An arginine on one helix, close to an exposed strand, is the most distinctive residue of this site. The target was a LexA repressor DNA-binding domain-containing protein, and the binder an antibody Fv. All structures and outcomes here were predicted by computer, and none was measured.

Target sequence: MNIRGDHLTEREERILKCIREVIAERGEAPTIREIGRSVGLSSLSSVAYHLEQMEQLAVIRHAER

Starting design: VH: QVQLVQSGAEVKKPGSSVKVSCKASGGIVSLLLISWVRQAPGQGLEWMGWIVSALGKTNYAQKFQGRVIITADESSNTAYMELNSLKSEDTAVYYCAKARGEESGEYVVFDGGAFDIWGQGTMVTVSS VL: DIVLTQTPLSLPVSLGDQASISCRSSQSLVSAVGDNYLHWYLQKPGQSPKLLIYKASNRASGVPDRFSGSGSGTDFTLKISRVEAEDLGVYFCSQGSYNYTPTFGAGTKLELK

Backbone model:
Amino acid sequence: MNIRGDHLTEREERILKCIREVIAERGEAPTIREIGRSVGLSSLSSVAYHLEQMEQLAVIRHAER
Amino acid sequence: QVQLVQSGAEVKKPGSSVKVSCKASGGIVSLLLISWVRQAPGQGLEWMGWIVSALGKTNYAQKFQGRVIITADESSNTAYMELNSLKSEDTAVYYCAKARGEESGEYVVFDGGAFDIWGQGTMVTVSS
Amino acid sequence: DIVLTQTPLSLPVSLGDQASISCRSSQSLVSAVGDNYLHWYLQKPGQSPKLLIYKASNRASGVPDRFSGSGSGTDFTLKISRVEAEDLGVYFCSQGSYNYTPTFGAGTKLELK
């Protein structure tokens, strides 16, 4: 079963836009802190939570470490 | 530049299975979002499912759930689509395609509905 | 279960004509931040589909600027300002994002009169 009723939240759409824009401008991803400032989240763990949710939906993937 | 090269045409009997391969070059298959899309003769395109092997994630169209298995093999840099219990209406050209993505040093952002690189297609004919 | 309805299904043209193809979605395709997840492909005879336009209006790499996409929400248009012989084939609209099961329109055949 595909539970596609849970799409990106509005905040996660803004995170995605931030990531795309920074990659377009600089060729590298924004930091977690930059994402937080861009979308109004002061907690780094809140940003990390959203990035994890986005990864679970295959919207993003971490590059190899 | 990523390229996708698929296995050759197949003729199958009803009730059998087919496994189509999609070999990537210019990229690592496990890091791509690979979709499978089919096109019956004279008809439109039908999405079957996708895989992001590095995430351990697959997603199948409801129509094919239970009949389709999409996998990837890192050692051969190849994705596979297996369709079981074949029927005559499964006669189609089967394509693999990769989603458009934006890459950086830390993240890859997938654009899961826009497919920018397609394999050449594999004709699968199901007849008795 | 998003249905895409393309019009027309067949579009006869002369070389040099403007061409316009419509795609209507059964549901809105706009995201909370204004992105429209509607894409356009061209499939030439005997070939795989080729991405022309992604997210309603962005030309894919290598696509000539005579192709343009527009629209928002449920109504989308692909325009070709001056049809060339290499533009002939079947045009598909497609909806899709990481949150939707991708679907395709039935296609519009662009062909010579």

Numbering runs sequentially along each chain, not by an antibody scheme. Binder residues are marked VH or VL, and unmarked residues belong to the target.

In the starting model, the arginine, R20, formed salt bridges with VH D111 and VL D35. CDR-H3 ran along the strand, its backbone hydrogen-bonded to V59, R61 and A63, while CDR-L1 rested against the helix.

## Trial 1: VH 55

The first change was L to Q at position 55 of VH, where the CDR-H2 leucine packed against A58 and R61. Predicted binding was unchanged. Glutamine only grazed E55 and Q56, so the leucine's packing was probably dispensable. The starting sequence remained the working design.

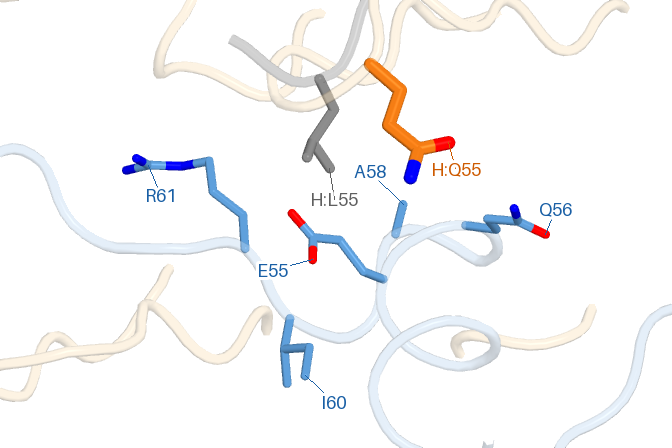
L to Q at VH 55 near E55, Q56, A58 and R61, with the old side chain gray, the new one orange and target residues blue. Throughout, dashed lines are the polar contacts of just the one model drawn; only those that persist from model to model count as bonds in the text.

## Trial 2: VH 109

In CDR-H3, VH V109 sat against L16, R20 and I60. Changing V to R at position 109 was predicted to impair binding. The arginine could not be placed reliably, but a long, positive side chain would plausibly suit neither the hydrophobic neighbours nor R20. Valine stayed.

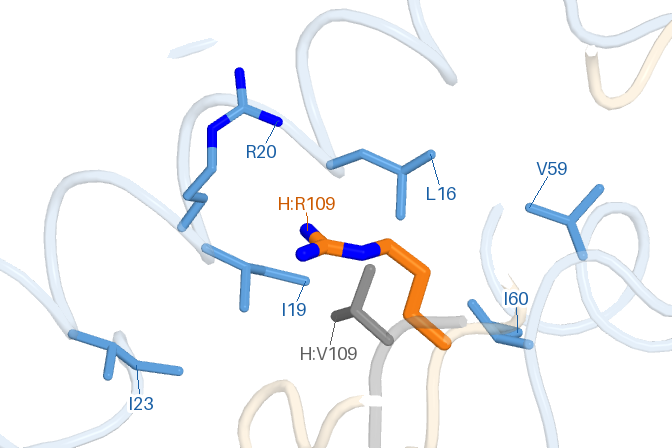
V to R at VH 109, with L16, R20 and I60.

## Trial 3: VH 109

The same valine, lying between helix and strand, was changed from V to W at position 109. Computed binding went down, and valine was kept. The pose was again uncertain. Since tryptophan is uncharged, the two results together suggested limited room.

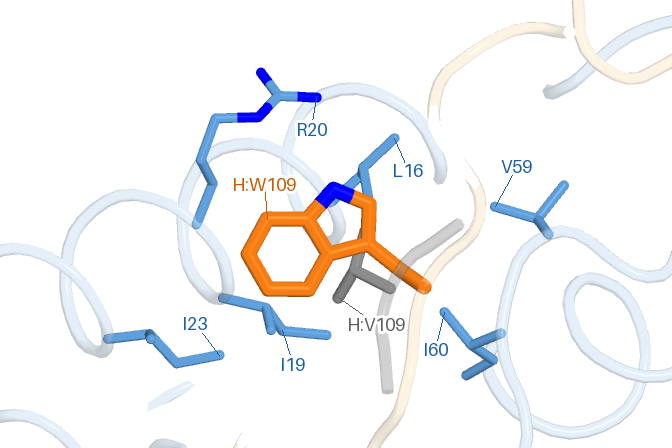
V to W at VH 109, among L16, I19, R20 and I60.

## Trial 4: VH 112

Next came G to I at position 112 of VH, a CDR-H3 glycine with no lasting target contact. The result was a large predicted gain, and this became the working design. Isoleucine only brushed L57 and A58, while VL Y98 gained a hydrogen bond to R20. Such light contact hardly explains the gain; replacing a flexible glycine may have steadied the loop.

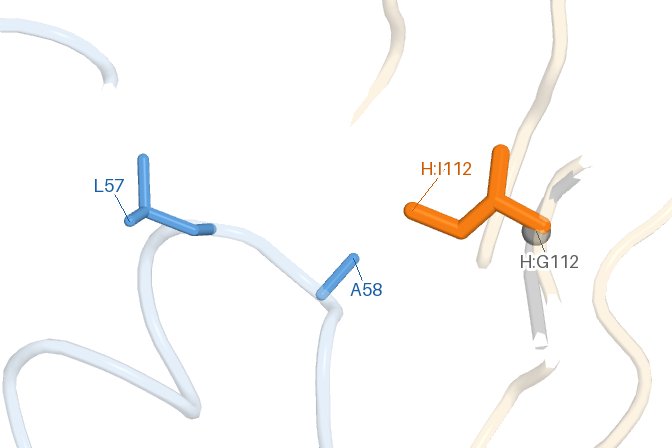
G to I at VH 112, beside L57 and A58.

## Trial 5: VH 33 and VL 37

This trial paired L to V at position 33 of VH with Y to F at position 37 of VL. The leucine grazed A58, and the tyrosine hydrogen-bonded to R20. Predicted binding was reduced, and neither change was kept. Valine still grazed A58, but phenylalanine had no stable contact. The missing hydroxyl was a plausible cause, though it was not tested alone.

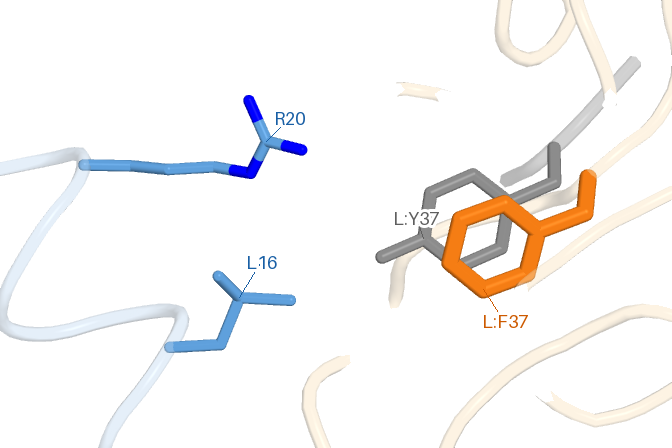
Y to F at VL 37, with L16 and R20.

## Trial 6: VH 106 and 109

In VH, E to G at position 106 accompanied V to I at position 109. The glutamate's backbone bonded to that of A63, and the valine packed against L16 and R20. The pair gave a predicted loss and was dropped. Those contacts survived, but VH S104 no longer packed against E28 and A29. Either glycine's flexibility or isoleucine's extra bulk could have shifted the loop.

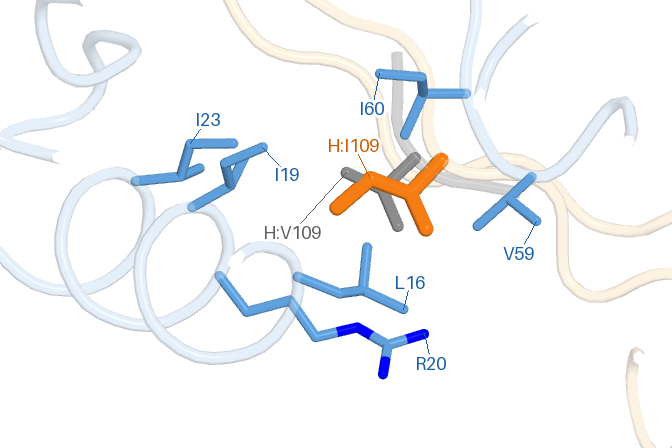
V to I at VH 109, near L16 and R20.

## Trial 7: VH 55

VH L55, by then touching E55, A58 and R61, was changed from L to P at position 55. Computed binding fell, so leucine remained. Proline just reached E55, and the VL D35 salt bridge to R20 disappeared. Because glutamine had been tolerated, proline's backbone constraint seemed a likelier cause than lost packing.

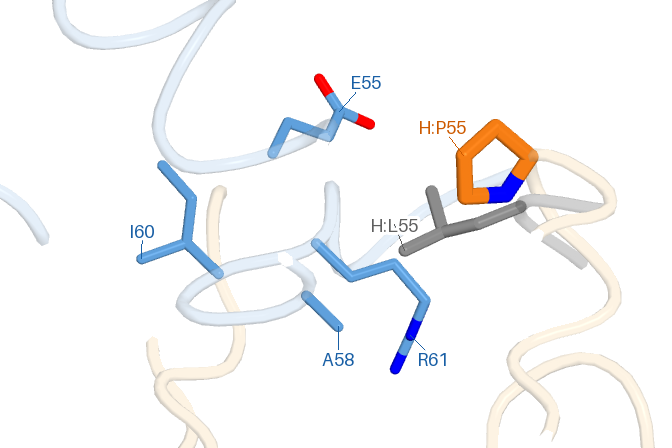
L to P at VH 55, with E55, A58 and R61.

## Trial 8: VH 103 and VL 32

Here E to R at position 103 of VH came with A to S at position 32 of VL. The glutamate skimmed I23; the alanine packed against E10 and hydrogen-bonded to E13 through its backbone. Predicted binding was sharply reduced, and both were discarded. Arginine lay against A63, and serine kept only the E10 contact. VH S104 and VH V109 also lost packing, suggesting a displaced CDR-H3, though neither change could be singled out.

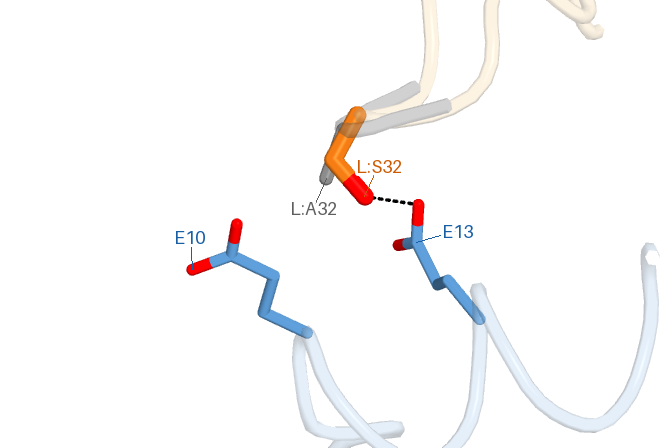
A to S at VL 32, beside E10 and E13.

## Trial 9: VL 33 and 37

CDR-L1 received V to L at position 33 and Y to L at position 37. VL V33 packed against E13, R14 and K17, and VL Y37 hydrogen-bonded to R20. A large predicted loss followed, leaving the working design as it was. No dependable pose emerged. Crowding against the helix or removal of the tyrosine could have contributed.

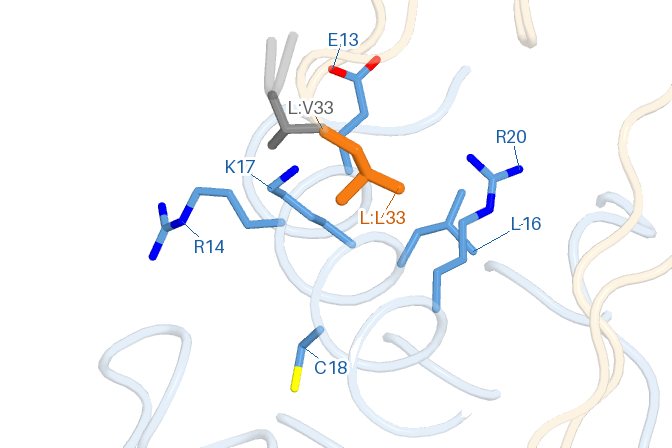
V to L at VL 33, overlaid on the working design's pose, with E13, R14 and K17.

## Trial 10: VH 107

The ring of VH Y107 rested on A29, I60 and H62. Changing Y to R at position 107 was predicted to impair binding severely, and tyrosine stayed. The pose was unreliable, but a flexible, charged side chain was probably a poor substitute for a ring on this largely nonpolar patch.

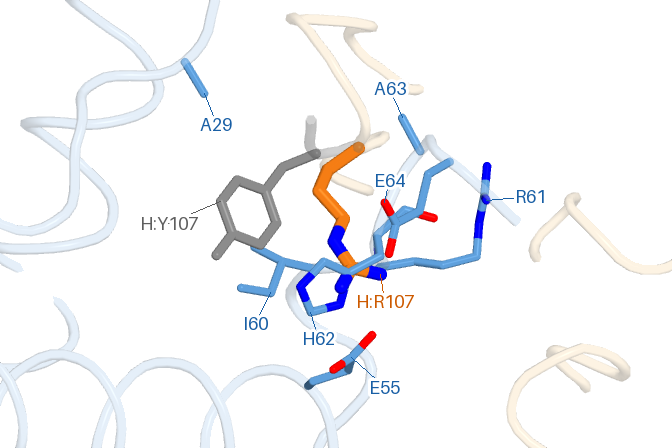
Y to R at VH 107, overlaid on the working design's pose, with A29, I60 and H62.

## Trial 11: VH 107

The same tyrosine, spanning A29, I60 and H62, was changed from Y to P at position 107. Computed binding dropped steeply, and proline was not kept. It touched I19 and I60 but missed A29 and H62, and the backbone bond between VH E106 and A63 was lost. Proline probably covered too little surface and distorted the strand pairing.

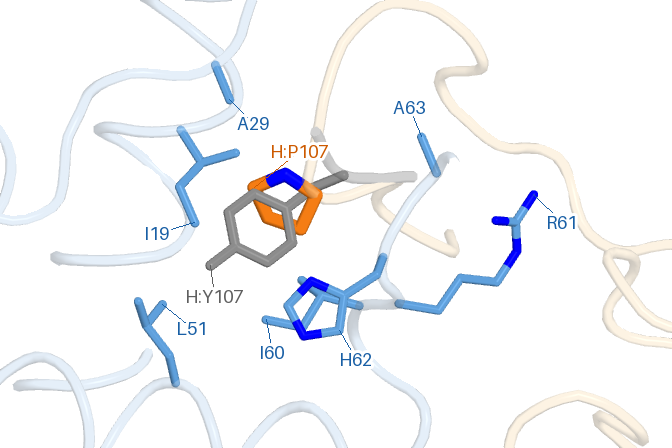
Y to P at VH 107, among I19, A29, I60 and H62.

## Trial 12: VH 107 and VL 32

Y to W at position 107 of VH was combined with A to V at position 32 of VL. The tyrosine lay on A29, I60 and H62, and the alanine contacted E10 and E13. Predicted binding was improved, and both entered the working design. Tryptophan retained A29 and H62 and reached I19 and L51, while valine packed against E10 and E13. Fuller nonpolar packing may explain the gain, but each change's share was unknown.

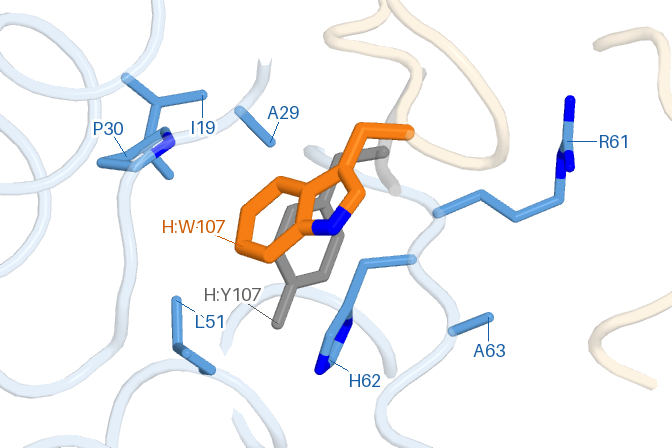
Y to W at VH 107, with I19, A29, L51 and H62.

## Trial 13: VH 105

VH G105 had no regular contact with the target. With G to D at position 105, computed binding went up, and the change was carried forward. Aspartate only skimmed E28, A29 and A63. However, VH E102 gained packing against I23 and VH E106 bonded to the A63 backbone, while VH S104 lost hydrogen bonds. The benefit probably came through loop shape.

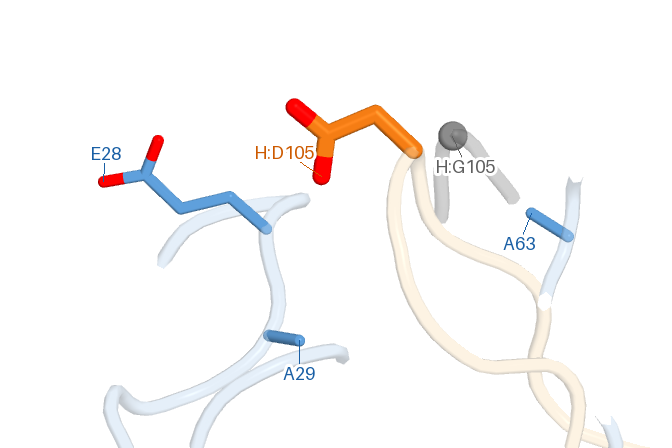
G to D at VH 105, near E28, A29 and A63.

## Trial 14: VH 103

The change was E to K at position 103 of VH, where glutamate lightly touched I23. Predicted binding held level, and glutamate stayed. Lysine made the same faint contact, suggesting that charge mattered little here and was unlikely by itself to explain trial 8.

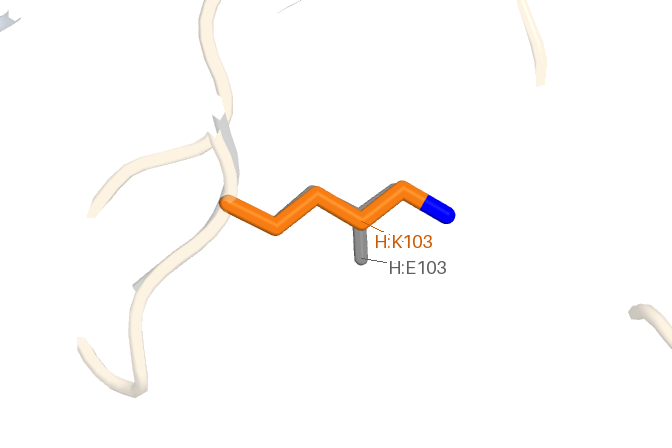
E to K at VH 103, with no target residue near enough to draw.

## Trial 15: VH 110

VH F110 packed against V59 and R61 and shared a backbone hydrogen bond with V59. Changing F to L at position 110 left computed binding about the same, and phenylalanine was retained. Leucine lost the packing but kept the bond, so the backbone seemed more important than the ring. The bond from VL Y37 to R20 also vanished, a caution against blaming it alone for trial 5.

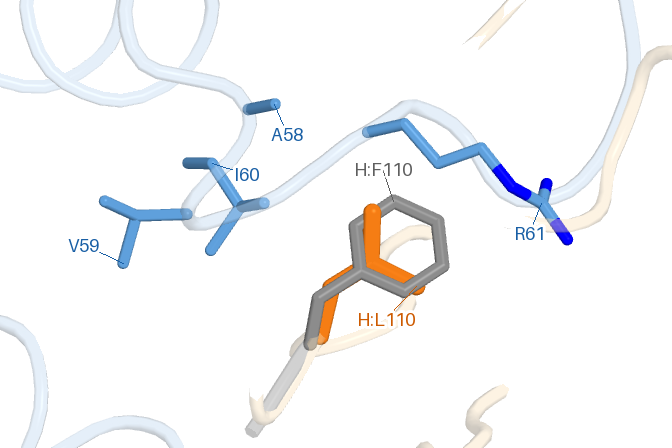
F to L at VH 110, alongside V59 and R61.

## Trial 16: VL 31

VL S31 lay against E13 and was changed from S to I at position 31. This was predicted to impair binding, so serine remained. Isoleucine still touched E13, but VL V32 lost E10 and VL V33 lost R14. The bulkier side chain may have nudged CDR-L1 along the helix.

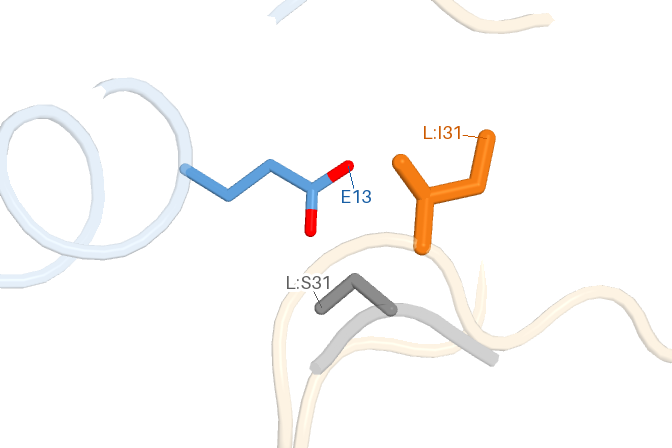
S to I at VL 31, next to E13.

## What the predictions favor

The best design came from trial 13, with greatly improved predicted binding over the start. It carried G to D at position 105, Y to W at position 107 and G to I at position 112 of VH, plus A to V at position 32 of VL.

Final design: VH: QVQLVQSGAEVKKPGSSVKVSCKASGGIVSLLLISWVRQAPGQGLEWMGWIVSALGKTNYAQKFQGRVIITADESSNTAYMELNSLKSEDTAVYYCAKARGEESDEWVVFDIGAFDIWGQGTMVTVSS VL: DIVLTQTPLSLPVSLGDQASISCRSSQSLVSVVGDNYLHWYLQKPGQSPKLLIYKASNRASGVPDRFSGSGSGTDFTLKISRVEAEDLGVYFCSQGSYNYTPTFGAGTKLELK

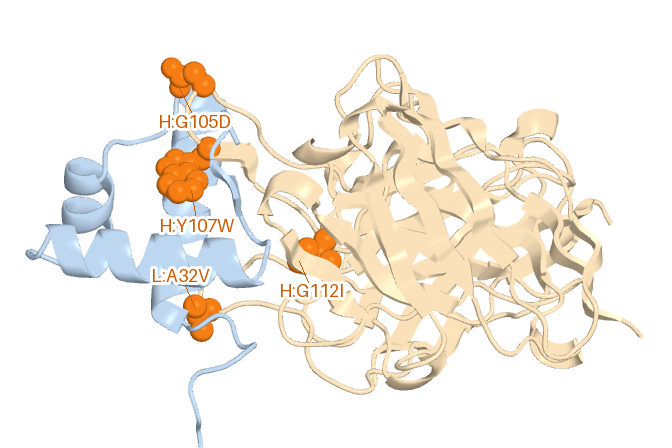
The whole final complex, with the target pale blue, the binder pale orange and side chains that differ from the start as orange spheres.

In the final model, R20 was ringed by acids (VH E102, VH D111 and VL D35) and tyrosines (VL Y37 and VL Y98). VH 106, 108 and 110 paired with the target backbone at A63, R61 and V59.

The predictions favor keeping that framework, with a large aromatic at VH 107 and a compact valine at VH 109. They favor isoleucine at VH 112 and aspartate at VH 105 over glycine, probably for loop shape. Against the helix, they favor the modest serine and valines at VL 31 to 33. VH 103 tolerated lysine, VH 110 leucine and VH 55 glutamine. The changes to avoid are proline at VH 55 or 107, arginine at VH 107, and large side chains at VH 109 or VL 31.